Client: My target is a PRC-barrel domain-containing protein from Paenibacillus: MKLLELIGLPVFDIGTGKQVSKVKDICITPDWKITHLQLVSRVRKQDMLIRWEDVTACGDDAVMITSGEAVQMKESASLERAFLSGEAALKGLPVMTSEGSQLGWVADVYFQPNMGNQITGLEISDGLLADLLEGRRQIEGMSRLTWGTDVIVVEESGGASAQSN

My starting binder is a nanobody: DVQLQESGGGSVQAGGSLTLSCTASGLELYLSIMGWYRQAPGKERELIATINSSGSTYYKDSVQGRFIITRDNTGDNTKSTVTLQMNRLKPEDTAVYYCNTVNVVLDEETWGQGTRVTVSS

Backbone model:
């Protein structure tokens, strides 16, 4: 799955079938682990959050959680980063090689909803026309990537390479 | 509708302790996050601690380790009492303290009337 597919999905308590909220954003550590879903709230500045461990399923039409009781309210942590929001928002960051070549921009992020909290890759856009003609690139695995405030740096081991589609 | 009744507060010297209490009455309170905000003179209201129905807590860094929030719920989910134990109080803790609830399904909040806490040096 890709993280953008989660944005705006309704969140249901699996035990009661009640809708708790909708997915607003995804909190991610600098070492590429999902920590929380951020939930929509109309009435406050504080984050309404659900821990990734309380997410039981990510489907095409909904996110299921253990219980509405698991929702937390916090001030935003200064060390937490997110997919869509904040100074180092992941979507739209430039992707650069360690040699100064730009591969494109982060279009989306791959994850496996049933295999823990690890992010598995990036989808890279090189602009609308290039995306239509050639598709988007994929970077598989996160070990070569550094998530900076202004750029994602890809460590090269003697040549540039990325998977397309 | 959720109704809140706050108690506690008052004046204490620096280093002292106070306990605040807030009882929420309503329906389906397991869907509500409860907590405290505070507002010092001339400042914005700030979130200081929360607790959900399952007992997960959050503390603002400035109160972490000094304040303890606890919650007791009735089995029918019609009453919840939250207690804020405030230890090693500092003059910077002087504020009006507000109990708050947020229903996570309805996206609605309820505020207490506010309780004054004064910490003298």
């Amino acid at each position: 799955m890709k993280l953008l597919e989660l944005i705006g999905l309704p969140v249901f308590d699996i035990g009661t079938g009640k809708q708790v909220s909708k997915v607003k954003d995804i909190c991610i550590t600098p070492d590429w682990k999902i920590t929380h879903l951020q939930l929509v709230s109309r009435v406050r500045k504080q984050d309404m959050l659900i821990r990734w461990e309380d997410v039981t399923a990510c489907g095409d039409d909904a996110v299921m959680i253990t219980s509405g009781e698991a929702v937390q309210m916090k001030e935003s942590a200064s060390l937490e980063r997110a997919f869509l929001s904040g100074e180092a928002a992941l979507k739209g960051l430039p992707v650069m090689t360690s040699e100064g070549s730009q591969l494109g921009w982060v279009a989306d992020v791959y994850f496996q909803p049933n295999m823990g909290n690890q992010i598995t890759g990036l989808e890279i856009s090189d602009g609308l026309l290039a995306d239509l003609l050639e598709g988007r690139r994929q970077i598989e695995g996160m070990s070569r990537l550094t998530w900076g405030t202004d750029v994602i740096v890809v460590e090269e081991s003697g040549g540039a390479s990325a998977q397309s589609n | 509708d959720v109704q809140l009744q706050e108690s506690g507060g008052g004046s204490v010297q620096a280093g002292g302790s106070l306990t605040l209490s807030c009882t929420a009455s309503g329906l389906e309170l397991y869907l509500s996050i409860m907590g405290w905000y505070r507002q010092a003179p001339g400042k914005e209201r700030e979130l200081i601690a929360t607790i959900n129905s399952s007992g997960s807590t959050y503390y603002k860094d400035s109160v972490q380790g000094r304040f303890i929030i606890t919650r007791d719920n009735t089995g029918d989910n019609t009453k919840s009492t939250v207690t804020l134990q405030m230890n090693r109080l500092k003059p910077e803790d002087t504020a009006v303290y507000y109990c708050n609830t947020v229903n996570v399904v309805l996206d609605e909040e309820t505020w207490g009337q506010g309780t004054r806490v004064t910490v003298s040096s």

Where do they meet?

Consultant: Numbering runs sequentially along each chain, without an antibody scheme. The binder's CDR1 and CDR2 lie along target E69 to E75, with CDR1 also reaching target K18. CDR3 covers target V20, M48, V71, M73 and the loop around R42, while the framework meets target K45, Q46 and K74. All structures and binding changes here are computed predictions, unconfirmed by measurement.

Client: With L to A at position 31 and S to G at 53 in the binder, is binding tightened or loosened?

Consultant: Tightened, by prediction. A31 rests on target G68, while G53 only grazes target E69. Binder E28 loses its salt bridge to target K18, but binder Y30 now packs there and hydrogen-bonds to target D13. Smaller side chains may let the loops settle, though neither earns separate credit. Both enter the parent sequence, the best design so far, on which each step builds.

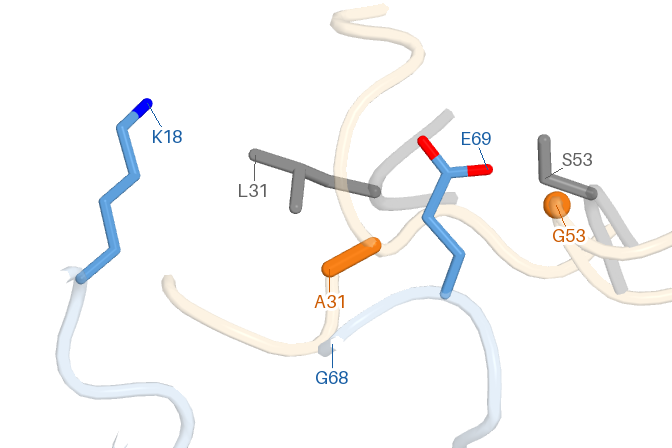
L to A at 31 and S to G at 53 near target K18, G68 and E69, with old side chains gray, new ones orange and target residues blue. These views use one predicted model apiece and draw its polar contacts as dashes; the discussion ignores those that don't recur across predictions.

Client: Would Y to T at position 30 hurt binding?

Consultant: Yes, it's predicted to hurt. The tyrosine spans target D13, K18 and G68, whereas threonine touches only target E69, probably for lack of reach. Y30 stays.

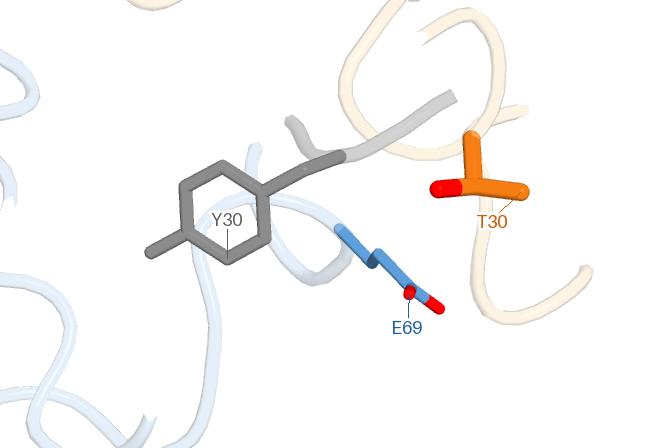
Y to T at 30 near target E69, with the old binder laid onto the new pose.

Client: Is E to D at position 28 an upgrade over the parent sequence?

Consultant: No, it's a predicted sideways move. The shorter acid forms a salt bridge with target K18 where glutamate has no steady partner, but this brings no clear benefit and isn't kept.

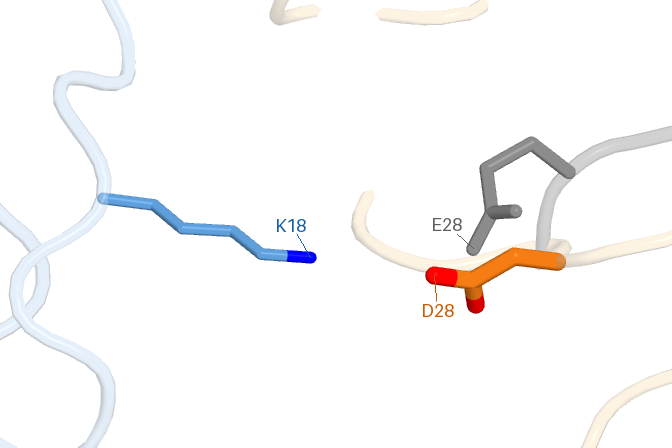
E to D at 28 near target K18.

Client: Do Y to E at position 30 and D to R at 107 tighten or loosen binding?

Consultant: They loosen it greatly, as modelled. E30 trades the tyrosine's contacts for target E69, another acid. In CDR3, R107 loses aspartate's hydrogen bonds to target S41 and the R42 backbone, and puts a positive charge beside that arginine. Repulsion could contribute at both sites.

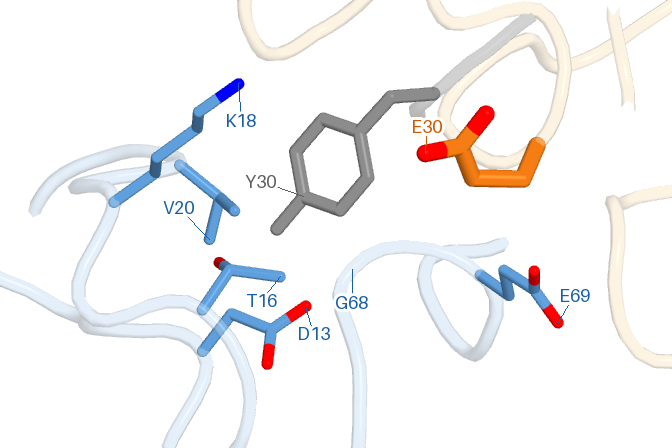
Y to E at 30 near target D13, T16, K18, V20, G68 and E69.

Client: Would N to V at position 52 and Y to M at 58 hurt?

Consultant: Yes, they're expected to hurt badly. In the parent sequence, N52 hydrogen-bonds to the backbone of target E69, A70 and V71, and Y58 lies against target K74 and E75. Valine's side chain cannot form such bonds, but the variant has no reliable placement, so the cause is uncertain.

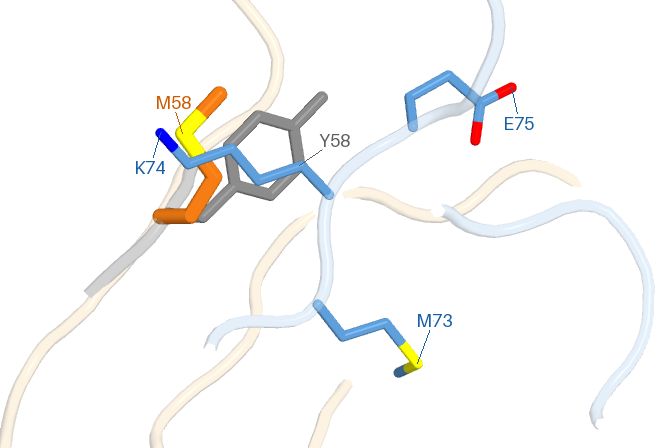
Y to M at 58, laid onto the earlier pose near target M73, K74 and E75.

Client: Is A to P at position 31 an upgrade?

Consultant: No, predicted binding is about level, so alanine stays. Proline keeps target G68 and adds E69, while binder Y30 loses target D13 and G68. The gains and losses may cancel.

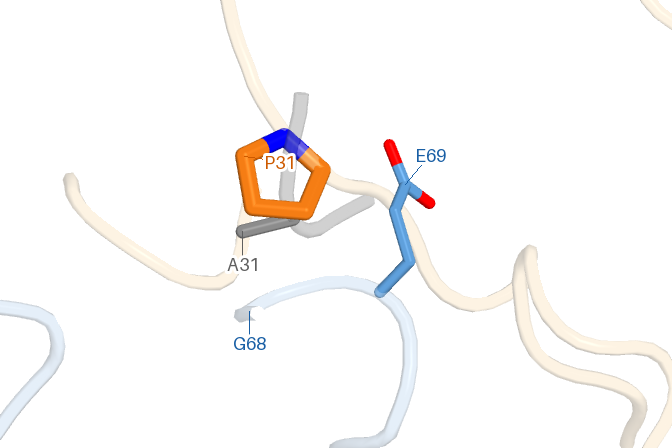
A to P at 31 near target G68 and E69.

Client: Take N to D at position 52, G to D at 53, Y to F at 58 and V to I at 102. Tighter or looser?

Consultant: Far looser, by prediction, with no trustworthy arrangement to inspect. Two new acids near target E69 may be repelled. Packing could also suffer where binder Y58 meets target K74 and E75, or binder V102 meets target M73.

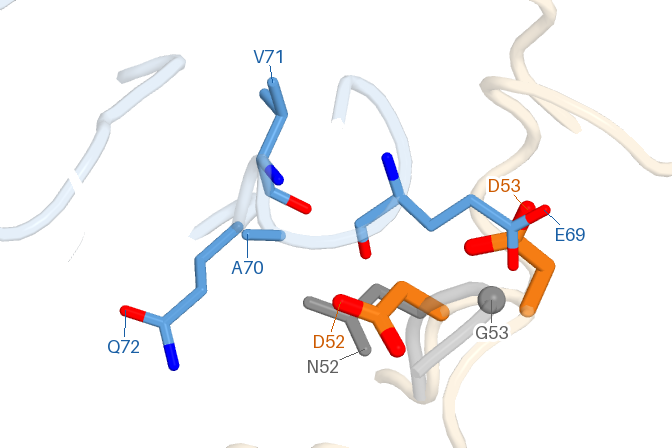
N to D at 52 and G to D at 53, laid onto the earlier pose near target E69 to Q72.

Client: Would Y to K at position 30 and G to K at 53 hurt?

Consultant: Yes, the predicted loss is large. Both lysines lean on target E69 without forming a salt bridge, and the tyrosine's contacts vanish. Opposite charge alone seems a poor replacement.

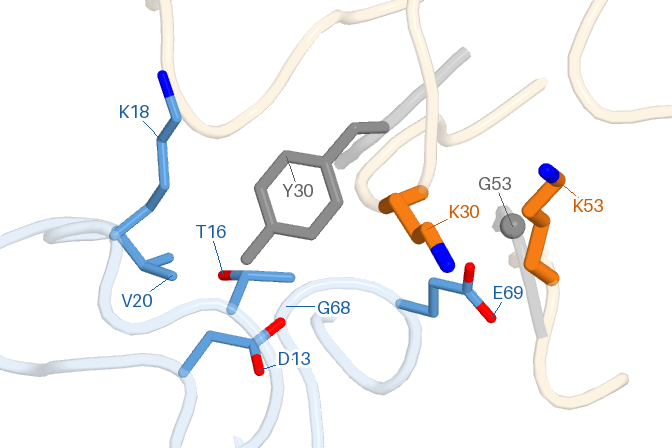
Y to K at 30 and G to K at 53 near target D13, K18, G68 and E69.

Client: Is Y to L at position 30 an upgrade?

Consultant: No, it's a computed downgrade. Leucine, like threonine, meets target E69 instead of D13, K18 and G68. Hydrophobicity apparently cannot replace a long ring with a hydroxyl tip.

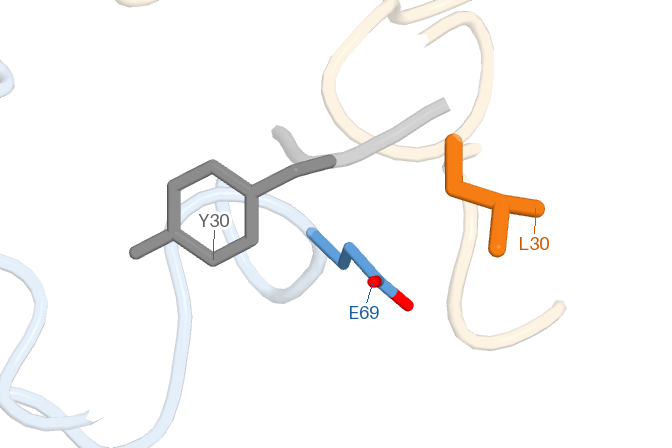
Y to L at 30 near target E69, with the old binder laid onto the new pose.

Client: With N to R at position 52 and S to E at 54, is binding tightened or loosened?

Consultant: Sharply loosened in the prediction, and the binder finds no dependable position. Arginine may be too long for asparagine's backbone bonds, while glutamate puts an acid where serine touches the target's acidic E69.

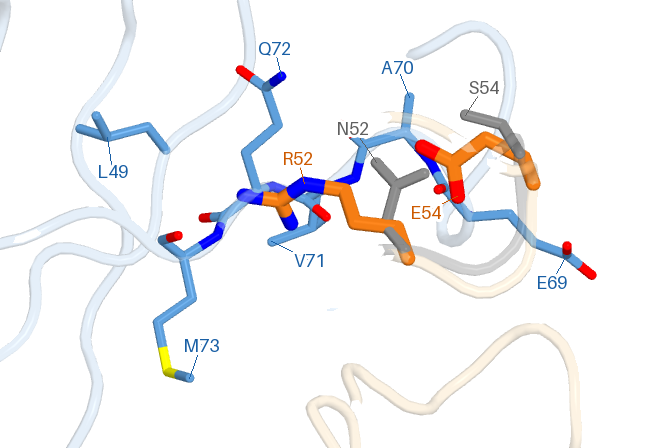
N to R at 52 and S to E at 54, laid onto the earlier pose near target L49 and E69 to M73.

Client: Would S to I at position 54 hurt?

Consultant: No, no real effect is expected. Isoleucine gives up a backbone hydrogen bond to target E69 but covers both E69 and A70, perhaps an even trade. It isn't carried forward.

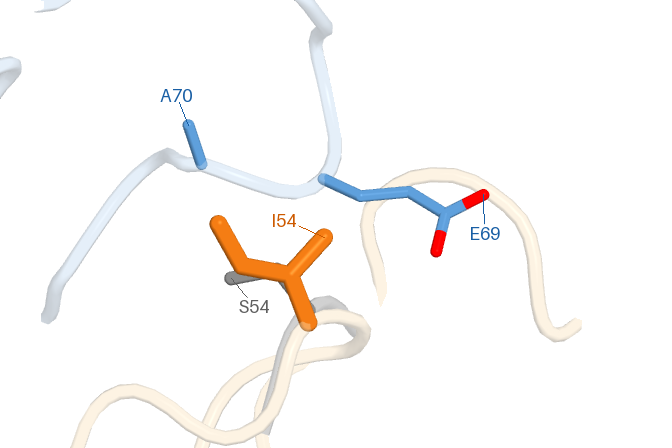
S to I at 54 near target E69 and A70.

Client: Is it an upgrade to combine N to R at position 52, Y to F at 58, V to L at 102 and E to I at 108?

Consultant: No, it's a steep predicted downgrade, without a credible bound structure. Losing binder N52's backbone bonds is my suspect, since every step replacing it ends this way, but none changes it alone.

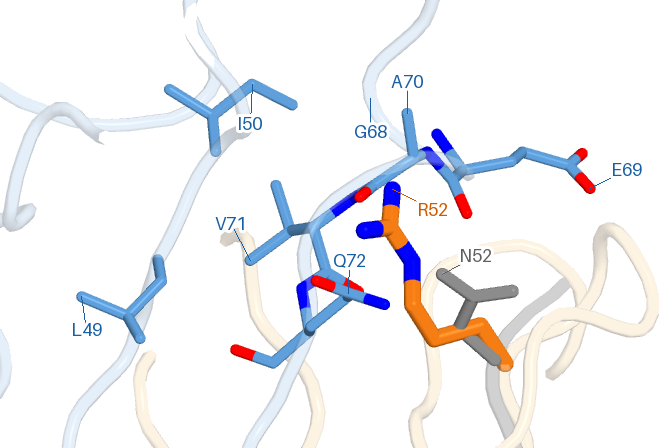
N to R at 52, laid onto the earlier pose near target L49, I50 and G68 to Q72.

Client: What about I to V at position 33, G to S at 53, S to T at 56 and D to E at 107: tighter or looser?

Consultant: Much looser, as computed. The smaller V33 keeps target M73 but loses V71 and Q72. The longer E107 holds the target's R42 backbone but loses S41. S53 still only grazes target E69, and T56 settles on target Q72. The lost contacts plausibly outweigh the gains.

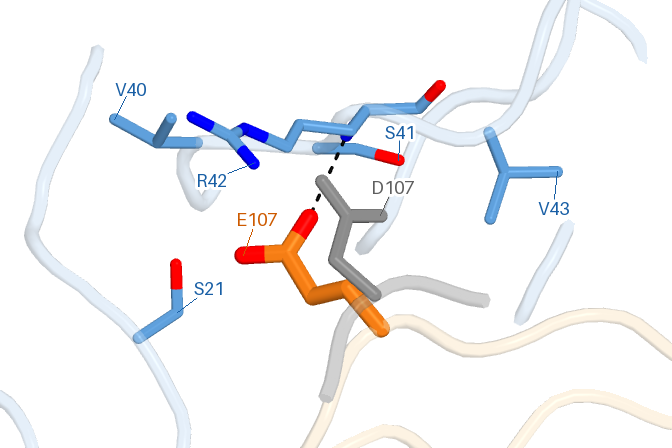
D to E at 107 near target S21 and V40 to V43.

Client: Would E to D at position 28, S to T at 32, S to Q at 54 and E to N at 108 hurt?

Consultant: No, they're predicted to help, actually, and all four join the parent sequence. D28 forms a salt bridge with target K18, and Q54 trades a backbone hydrogen bond for packing across target E69 and A70. T32 brushes target E69, and N108 has no steady partner. D28 alone is neutral, so the gain seems to need at least one of the others.

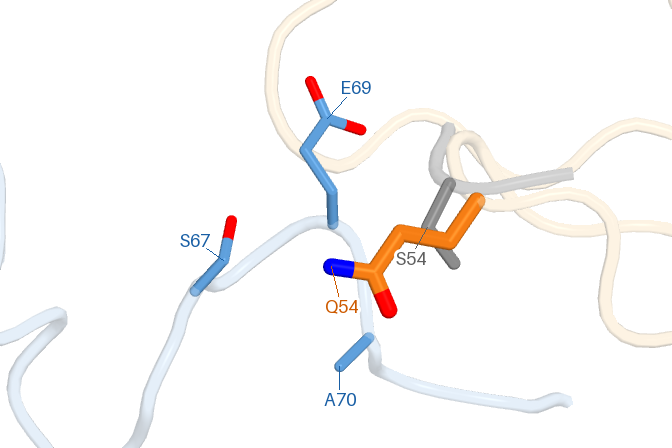
S to Q at 54 near target S67, E69 and A70.

Client: Is A to Q at position 31 an upgrade over this parent sequence?

Consultant: No, it's a large downgrade in predicted binding. Glutamine still touches target G68 but loses alanine's backbone hydrogen bond to target E69, and binder Y30 comes away from target K18 and G68. The extra length probably unsettles CDR1.

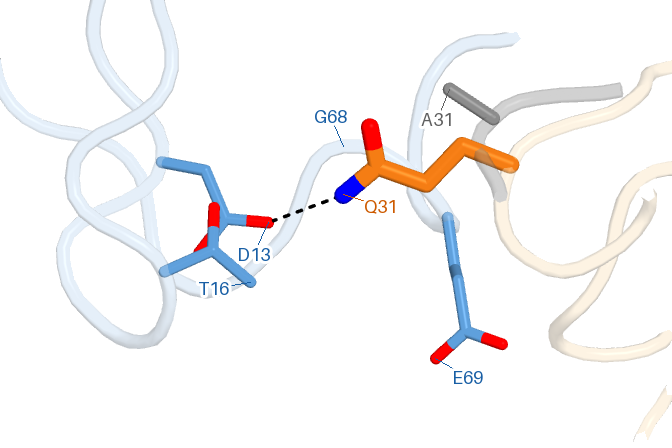
A to Q at 31 near target D13, T16, G68 and E69.

Client: Do T to A at position 32, I to P at 33, Q to T at 54 and N to E at 108 tighten or loosen binding?

Consultant: They're expected to loosen it. A32 meets target E69, T54 retains glutamine's partners, and E108 has none. However, P33 loses target V71 and Q72, keeping only M73, and binder D28 loses its salt bridge. Either loss could matter.

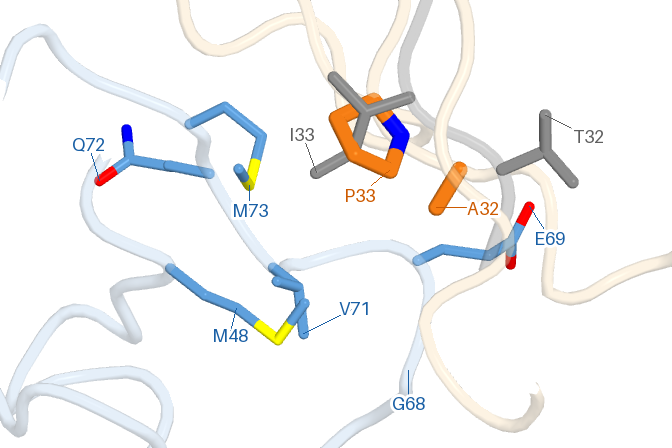
I to P at 33 and T to A at 32 near target E69, V71, Q72 and M73.

Client: Would Y to L at position 30, Q to R at 54, S to H at 56 and Y to Q at 58 hurt?

Consultant: Yes, severely, by prediction. R54 gains salt bridges to target D54 and E69, H56 hydrogen-bonds to target R51, and Q58 to target Q72. Yet L30 keeps only target E69, and binder D28 and A31 lose their holds. New polar contacts in CDR2 apparently cannot repay the losses in CDR1.

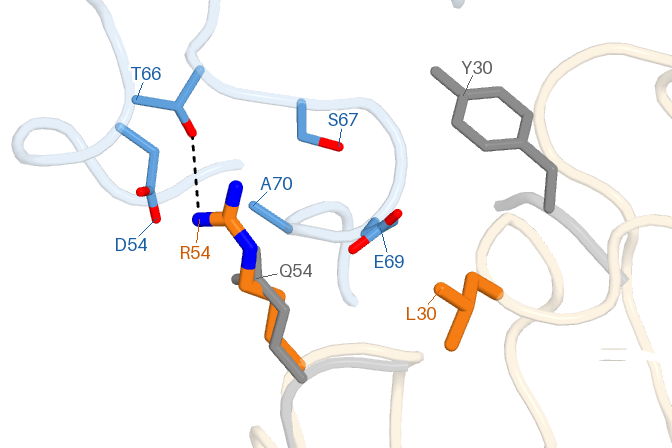
Y to L at 30 and Q to R at 54 near target D54, T66, E69 and A70, with the old binder laid onto the new pose.

Client: Is V to A at position 105 an upgrade?

Consultant: Yes, it's a predicted upgrade, and it's kept. Either residue in this CDR3 position only skims target Q19 and V20, so local contacts don't explain it. Elsewhere, binder E44 and K60 gain salt bridges to target K45 and E75 respectively, while binder Y37 loses its hydrogen bond to target Q46.

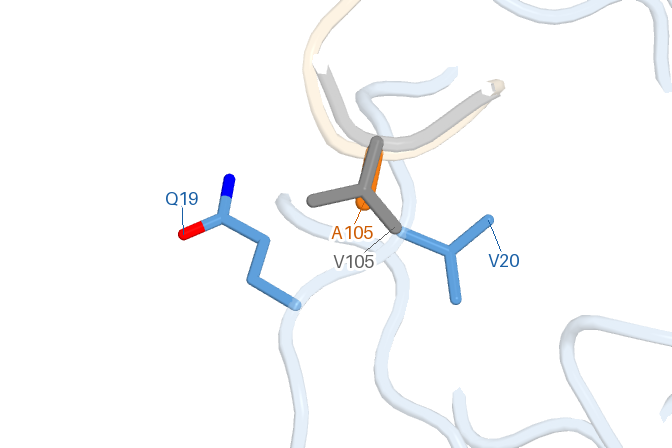
V to A at 105 near target Q19 and V20.

Client: Which design is best overall?

Consultant: That one, with predicted binding far better than the start. It carries D28, A31, T32, G53, Q54, A105 and N108: DVQLQESGGGSVQAGGSLTLSCTASGLDLYATIMGWYRQAPGKERELIATINGQGSTYYKDSVQGRFIITRDNTGDNTKSTVTLQMNRLKPEDTAVYYCNTVNVALDNETWGQGTRVTVSS

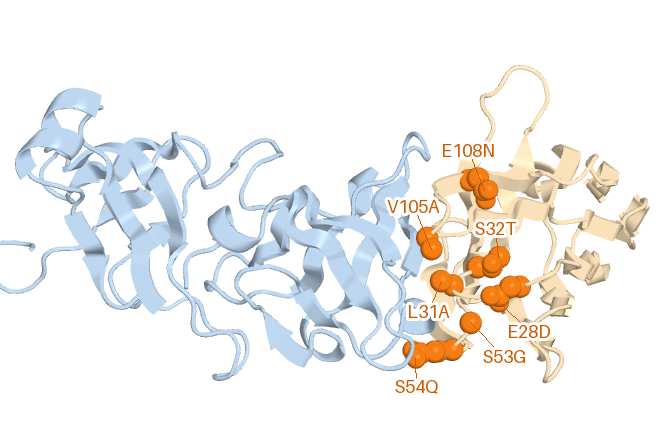
The final complex, with the target pale blue, the binder pale orange and side chains that differ from the start as orange spheres.

Client: So what does this target want from a binder?

Consultant: The predictions most clearly favor tyrosine at binder position 30, spanning target D13, K18 and G68, with a compact neighbor at 31 and alanine over valine at 105.

Judging from combined substitutions, they also favor binder N52 for bonding to the target's E69 to V71 backbone, I33 for covering target V71 to M73, and a short acid at 107 for target S41 and R42. Binder Y58 and V102 supply aromatic and hydrophobic packing, binder D28, E44 and K60 add salt bridges, and position 54 accepts several uncharged side chains.

They argue against replacing binder Y30, putting a long side chain at 31 and, less certainly, disturbing N52, shrinking I33 or placing like charges beside target R42 or E69.